User: How can a small helical protein cover greasy patches on a target while also satisfying the polar and charged groups beside them? Mine is a RelE/ParE family toxin from an Enterobacteriaceae type II toxin-antitoxin system.

Target sequence: MDSKKIVIEYTRTAKETLRTIASFLQITGGDLKIISDTLAVFESKAREFPLGSQICPELLNLGCAKYRECNTEQGYRVIYSVDNNLLTVHAVLAQRQDIKQLLFKRLIQ

Starting 63-residue minibinder: VSPIRRAARAFVRTLSPEERRQVRRRARRNRRAFRALRRRVRRSGDSVFQQLFLRVFEILLED

Predicted structure:
């Protein structure tokens, strides 16, 4: 029986969050390789176990049970959902970043 | 009621009265841009965060 092949897509918002992280790392002298390492770890794990990550607690508390988070050792959270063989990345955030605070901050900017 | 709309209402309930005022003030200041965003998101969709963002503005503006 053939397993479905996972297709990974990044939303425009997810790409924006990655660019924000890259800009912050450049300004603070951080290592940009952290971004590529995070994505490599995430994509490897997601292709093997697409439903293996916990439901994102902040989104679950808001009543959204379809969104998972992968926490990488590099200190980032990859927020994603899976629909059949399509895995959609919605955002990449720092692990300590509070999603509710992030949403509020964007609403008042 | 969609799950995203329900989630947006739940998020609004976590905001203080002052926080709601700040969001409304921003939304009123940028009303034209918000209407353009609403049209685009309805047409193409995007991340759950963009969808939540739109719904919170709709709830607090009641437009």
């Amino acid at each position: 029986m053939d397993s479905k092949k996972i297709v990974i897509e990044y939303t425009r918002t997810a790409k924006e969050t990655l660019r924000t992280i890259a800009s912050f790392l450049q300004i603070t002298g951080g290592d940009l390789k952290i971004i590529s390492d995070t994505l490599a770890v995430f994509e490897s794990k997601a292709r093997e176990f697409p439903l293996g990550s916990q439901i994102c607690p902040e989104l679950l508390n808001l009543g959204c049970a379809k969104y998972r988070e992968c926490n990488t050792e590099q200190g980032y959270r990859v927020i994603y959902s899976v629909d059949n063989n399509l895995l959609t990345v919605h955002a990449v955030l720092a692990q300590r970043q509070d999603i509710k605070q992030l949403l509020f901050k964007r609403l008042i900017q | 009621v969609s799950p995203i709309r329900r989630a947006a209402r739940a998020f609004v309930r976590t905001l203080s009265p002052e926080e709601r005022r700040q969001v409304r003030r921003r939304a009123r200041r940028n009303r034209r841009a918000f209407r353009a965003l609403r049209r685009r998101v309805r047409r193409s969709g995007d991340s759950v965060f963009q969808q939540l963002f739109l719904r919170v503005f709709e709830i607090l503006l009641e437009d």

Advisor: Every structure and outcome here is computed, not measured. The binder's fourth helix lies against target H90 and a hydrophobic stretch including I99, L103 and L107. The loop before it meets target T11 and T13, while the first two helices reach target L62 and F104. Each design changes binder positions in the incumbent, the best design so far.

User: Would Q to M at position 50, F to K at 53 and F to D at 57 hurt the binder's grip?

Advisor: Yes, predicted binding weakens greatly, and no reliable pose emerges. Binder Q50 only grazes the target, but F53 covers target L103, R106 and L107, and F57 also meets L107. Placing charges against those leucines is probably costly.

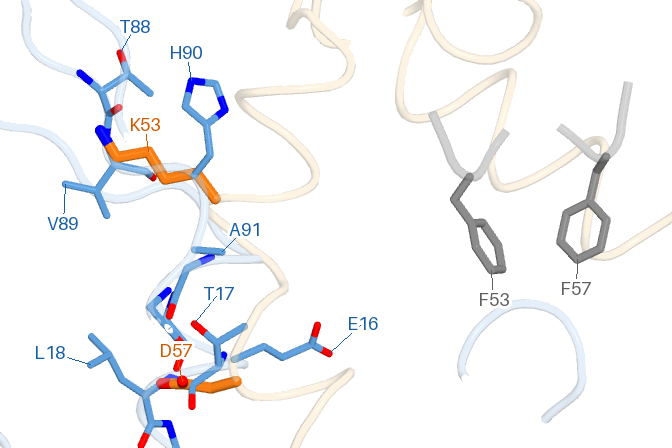
F to K at 53 and F to D at 57, overlaid on the earlier pose with target T17, H90 and A91; old side chains are gray, new ones orange and target residues blue. The close-ups each come from a single predicted structure, whose polar contacts are dashed; the text follows the consensus of the predictions, so the two can differ.

User: What would you expect from A to Y at position 10, F to M at 11 and S to T at 47?

Advisor: Probably much weaker binding, with no dependable placement. In the incumbent, A10 touches target L62, F11 spans target L62 to L107, and S47 hydrogen-bonds to target T13. Three contact sites change together, so the cause is unresolved.

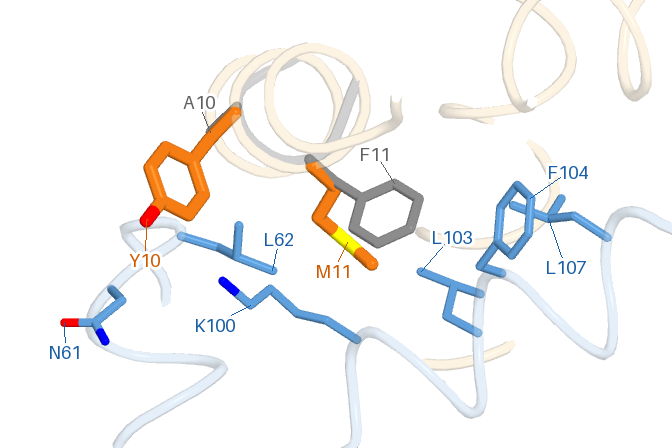
F to M at 11 and A to Y at 10, overlaid on the earlier pose near target L62, L103 and F104.

User: With D to N at position 46 and S to D at 47, would it bind less well than the incumbent?

Advisor: No, it is predicted to bind better, and both changes carry forward. Position 46 trades its hydrogen bond with target T13 for one with target T88. Binder D47 bonds to target T11 and to both the side chain and backbone of T13. A carboxylate plausibly suits this cluster of donors.

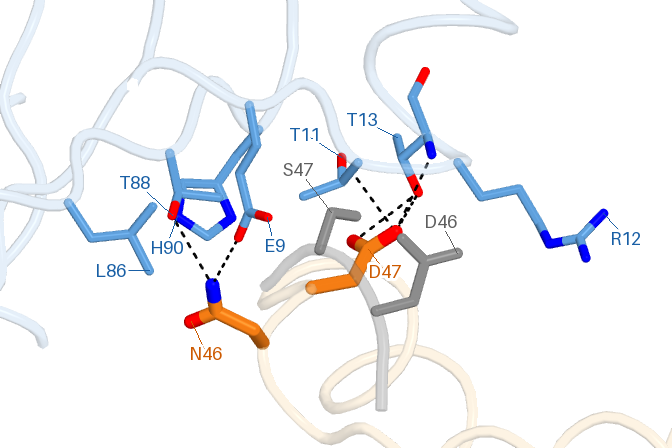
S to D at 47 and D to N at 46, with target T11, T13 and T88.

User: Before I order V to P at position 48, Q to A at 50 and F to E at 57, do they hurt binding?

Advisor: Yes, predicted binding suffers badly, leaving the pose uncertain. Binder V48 makes a backbone hydrogen bond to target H90, and proline has no amide hydrogen to donate. Glutamate also seems a poor partner for target L107, and alanine shortens the side chain touching target R12.

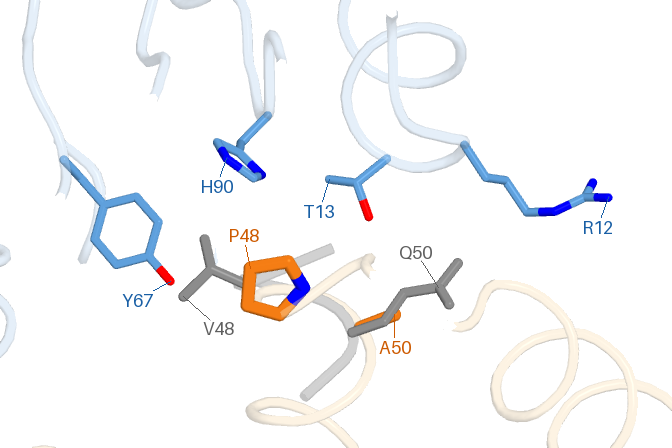
V to P at 48 and Q to A at 50, with target R12, Y67 and H90.

User: If the incumbent acquires R to G at position 40 and N to A at 46, which way does binding move?

Advisor: Sharply downward, most likely, with no convincing complex. Binder R40 rests against target R12 despite their like charges. Glycine removes that repulsion but may loosen the third helix, while alanine cannot keep the side-chain bond to target T88.

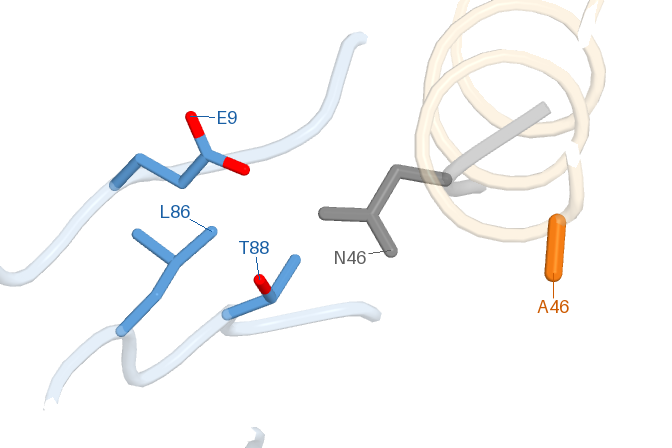
N to A at 46, overlaid on the earlier pose near target E9 and T88.

User: What do F to L at position 11, L to M at 15 and R to Y at 26 do to affinity?

Advisor: They raise predicted affinity, and all three join the incumbent. Binder Y26 lies on target L107, where arginine reached target I108 and Q109. Binder L11 touches target K100 more lightly than phenylalanine did, and M15 remains peripheral. A ring against leucine may help, but the contacts do not clearly explain the gain.

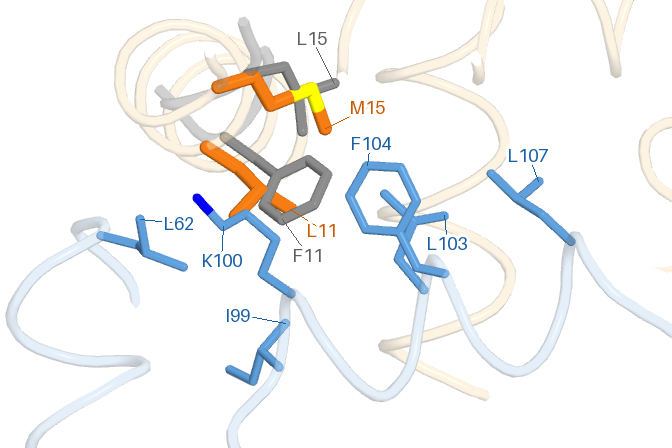
F to L at 11 and L to M at 15, with target L62, K100 and L103.

User: Would A to Y at position 7, R to Y at 40 and F to Y at 53 hurt the grip?

Advisor: Yes, the modelled grip is far weaker and the pose unresolved. Tyrosine may crowd target L62, which binder A7 touches, or bury a hydroxyl against target L102 and L103 at position 53. Binder R40's contact with target R12 is also at stake.

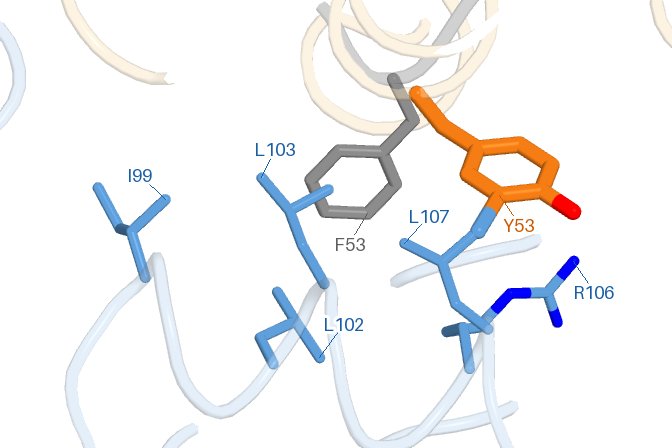
F to Y at 53, with target I99, L102 and L103.

User: What should A to S at position 7, F to R at 49 and F to V at 53 do to binding strength?

Advisor: Probably weaken it greatly; no trustworthy pose appears. Binder F49 nestles among target I79, H90, A91, I99 and L102, a largely nonpolar pocket that seems ill suited to arginine. Valine at 53 offers the target's leucines less surface, and serine adds polarity beside target L62.

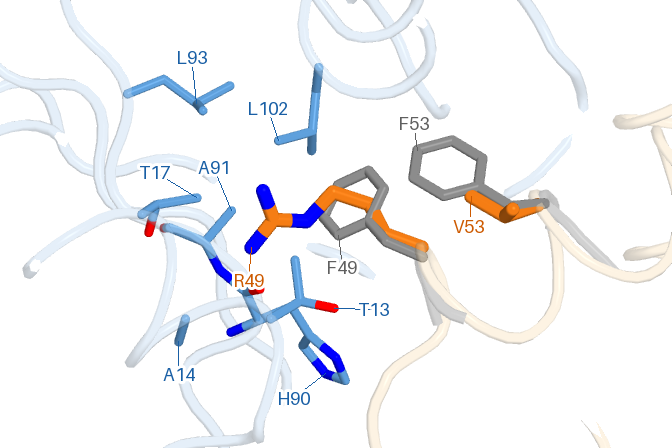
F to R at 49 and F to V at 53, overlaid on the earlier pose near target H90, A91 and L102.

User: Would S to E at position 2 and V to P at 48 bind less well than the incumbent?

Advisor: Yes, far less well in the prediction. Position 2 has no consistent target contact either way. Binder P48 still touches target Y67 and H90 but loses the backbone bond to H90, and binder N46 lets go of target T88. Proline is the likelier cause.

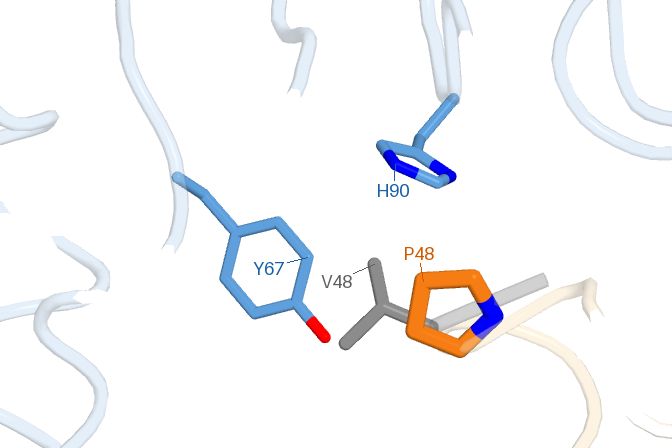
V to P at 48, with target Y67 and H90.

User: Before D to L at position 47 and F to L at 53 go on the order sheet, do they hurt?

Advisor: Yes, expected binding falls steeply, without a settled pose. Leucine cannot reproduce binder D47's hydrogen bonds to target T13. At 53 it stays hydrophobic but may fit target L102 and L103 less well than a ring.

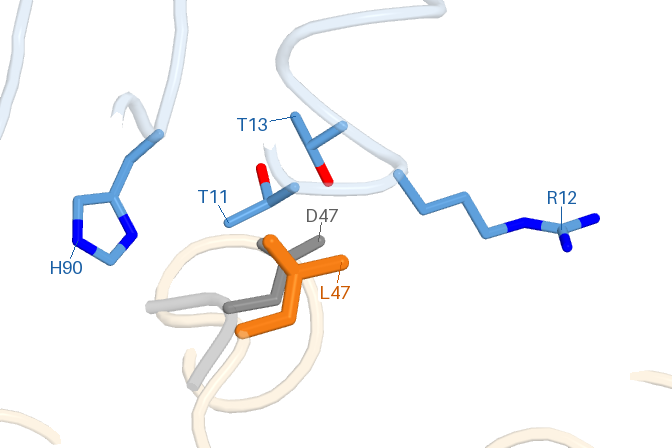
D to L at 47, overlaid on the earlier pose near target T11 and T13.

User: Suppose we add R to I at position 40, F to K at 49 and F to M at 57. Where does binding go?

Advisor: Far downward, most likely, and the binder's placement becomes doubtful. Lysine, like arginine earlier, would bring charge into the pocket by target I79 and A91. The other changes replace side chains touching target R12, L103 and L107, and may contribute.

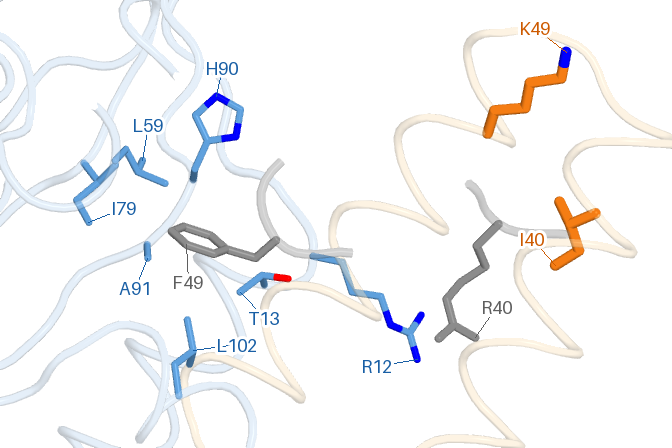
F to K at 49 and R to I at 40, overlaid on the earlier pose near target R12, I79 and A91.

User: What do P to E at position 3, F to V at 34 and S to E at 44 do to affinity?

Advisor: Predicted affinity rises, making this the incumbent. Binder E44 forms a salt bridge with target R12, where serine had no steady contact. Binder E3 settles against target C64, which proline only brushed, and position 34 stays off the interface. The bridge plausibly offsets nearby binder R40 and R43, though it is not tested alone.

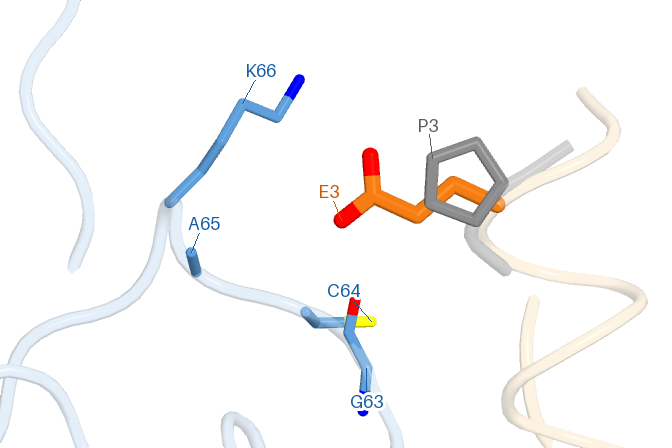
P to E at 3, with target G63, C64 and K66.

User: Would L to E at position 37, V to P at 48 and Q to A at 50 hurt the grip?

Advisor: Yes, they weaken predicted binding. Binder E37 gains a salt bridge with target R106, but P48 again forfeits the backbone bond to target H90, and A50 loses glutamine's contact with target R12. The new bridge apparently cannot compensate.

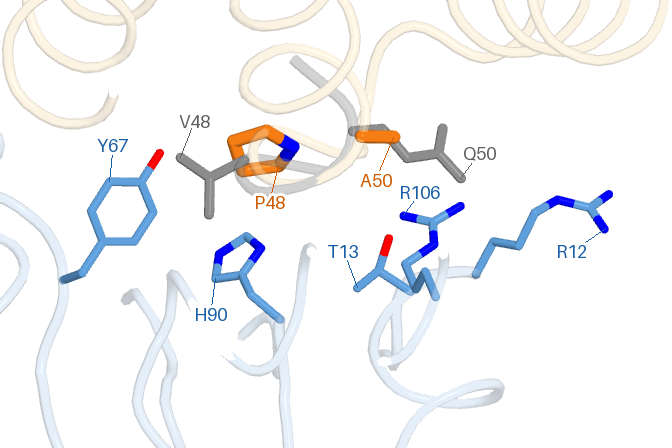
V to P at 48 and Q to A at 50, with target R12, H90 and R106.

User: What would you expect of N to Y at position 46, Q to T at 50 and F to I at 53?

Advisor: Probably much weaker binding. Binder Y46 exchanges a hydrogen bond to target E9 for a backbone bond to target H90, and T50 bonds to target T13 and R106. However, I53 leaves target I99 and L102 for L107, and binder E19 loses its salt bridge with target K100. Those losses may outweigh the added bonds.

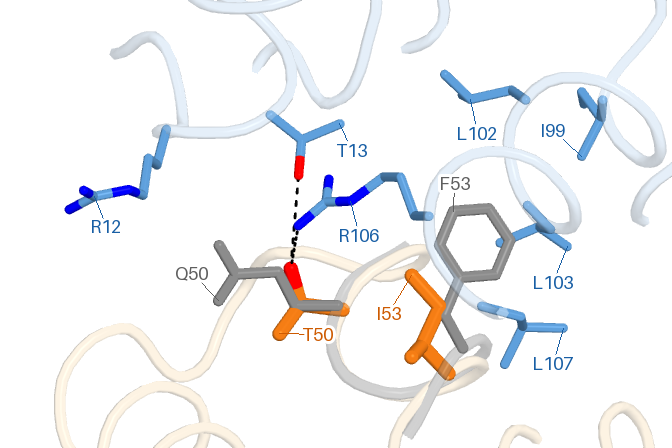
F to I at 53 and Q to T at 50, with target T13, I99, L102 and R106.

User: Would A to W at position 10 and M to Y at 15 bind less well than the incumbent?

Advisor: Yes, less well by prediction. Binder Y15 makes fuller contact than methionine, covering target K100, L103 and F104. Yet W10 only skims target L62, where alanine sat snugly, and binder F53 loses target I99. The bulkier rings may disturb the fit.

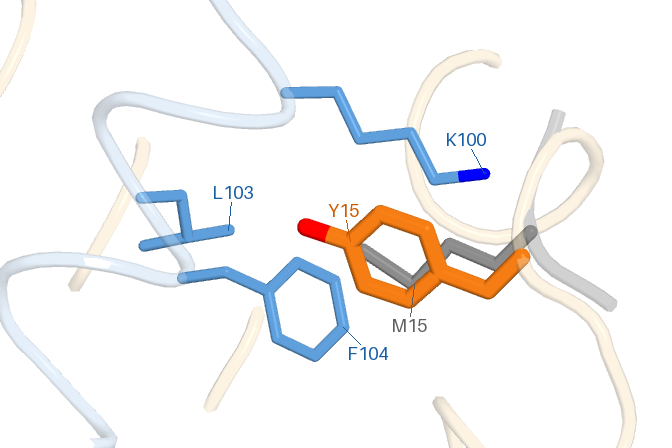
M to Y at 15, with target K100, L103 and F104.

User: Before ordering T to S at position 14, V to L at 23 and E to M at 44, should I expect harm?

Advisor: Yes, computed binding suffers heavily. Binder M44 loses the salt bridge with target R12, and S14 lacks threonine's backbone bond to target K100. Binder L23 adds target L107 to its F104 contact, apparently too little to make up for them.

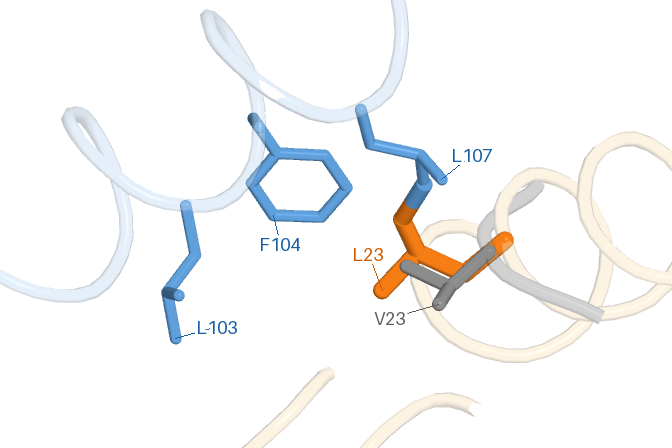
V to L at 23, with target F104 and L107.

User: If the incumbent gains V to Y at position 48 and V to K at 56, which way does binding move?

Advisor: Steeply down, most likely, and the pose shifts. Binder Y48 reaches target L59 and C64 as well as Y67 and H90, but loses the backbone bond to H90. Binder K56 bonds to the backbone of target L103, which valine only grazed. The large ring may push the helix out of position.

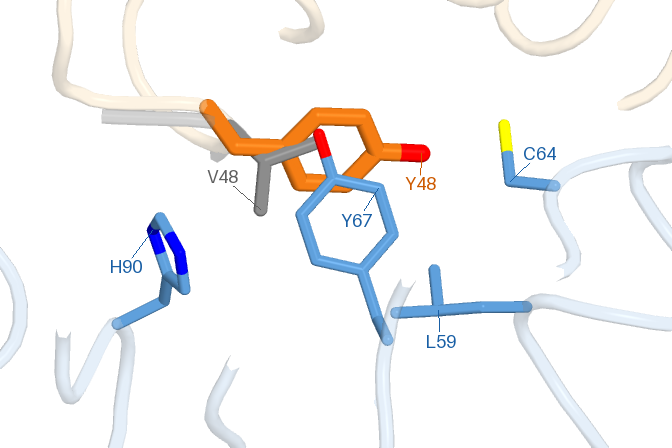
V to Y at 48, with target L59, C64, Y67 and H90.

User: What do L to K at position 11, L to I at 37 and L to E at 52 do to affinity?

Advisor: They greatly reduce predicted affinity, and no credible pose remains. All three leucines touch the target only lightly, so contacts explain little. New charges near target I99, or disrupted packing within the binder, could be responsible.

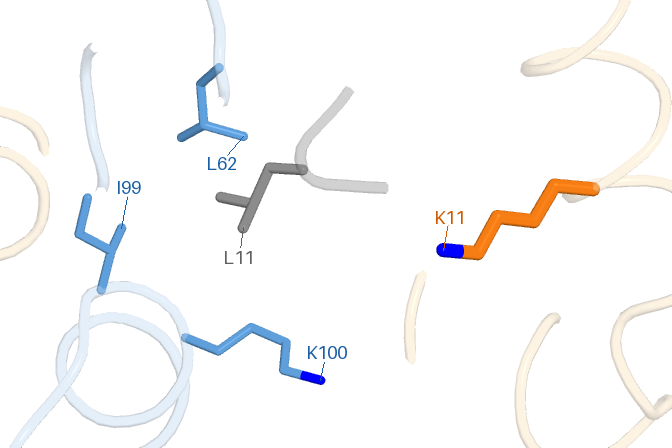
L to K at 11, overlaid on the earlier pose near target L62, I99 and K100.

User: Would A to L at position 10 and Q to I at 22 hurt the grip?

Advisor: No, predicted binding holds about steady, so the incumbent stays. Position 10 still touches target L62, and 22 still touches target F104. The greasier side chains find no new partners.

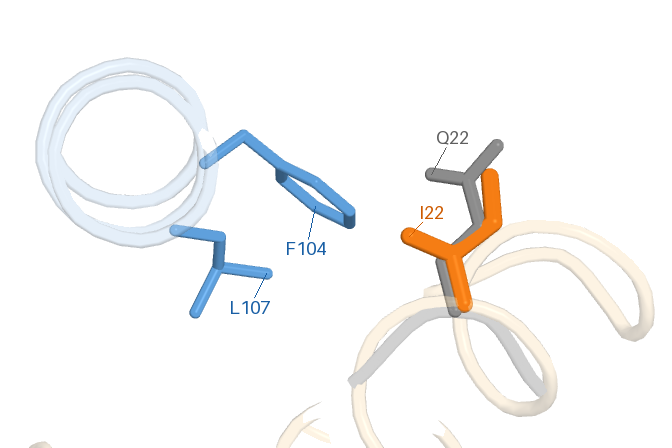
Q to I at 22, with target F104 and L107.

User: Which design is best overall, and what does this target want?

Advisor: The best carries E3, L11, M15, Y26, V34, E44, N46 and D47. It has a confidently modelled interface and is predicted to bind far better than the start.

Final sequence: VSEIRRAARALVRTMSPEERRQVRRYARRNRRAVRALRRRVRREGNDVFQQLFLRVFEILLED

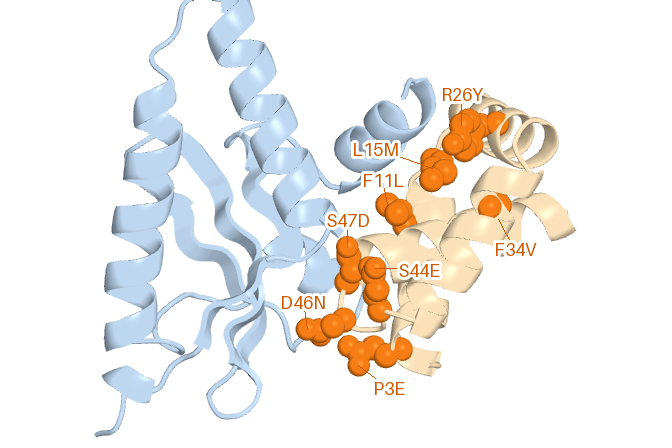
The final complex, with the target pale blue, the binder pale orange and side chains differing from the start as orange spheres.

The predictions favor a hydrophobic fourth helix, with binder F49 in the pocket by target I79 and A91, and F53 and F57 along the target's I99 to L107 stretch. Compact binder V48 keeps the backbone bond to target H90. The preceding loop favors polar partners: E44 for target R12, N46 for target E9 or T88, and D47 for target T13. Around the edge, binder E19 pairs with target K100, Y26 covers target L107, and alanine or leucine at 10 suits target L62.

The predictions argue against charges at binder 49, 53 or 57, other replacements for F53, proline or tyrosine at 48, and nonpolar substitutes for the loop's acids. Because changes come in groups, these individual preferences remain inferences.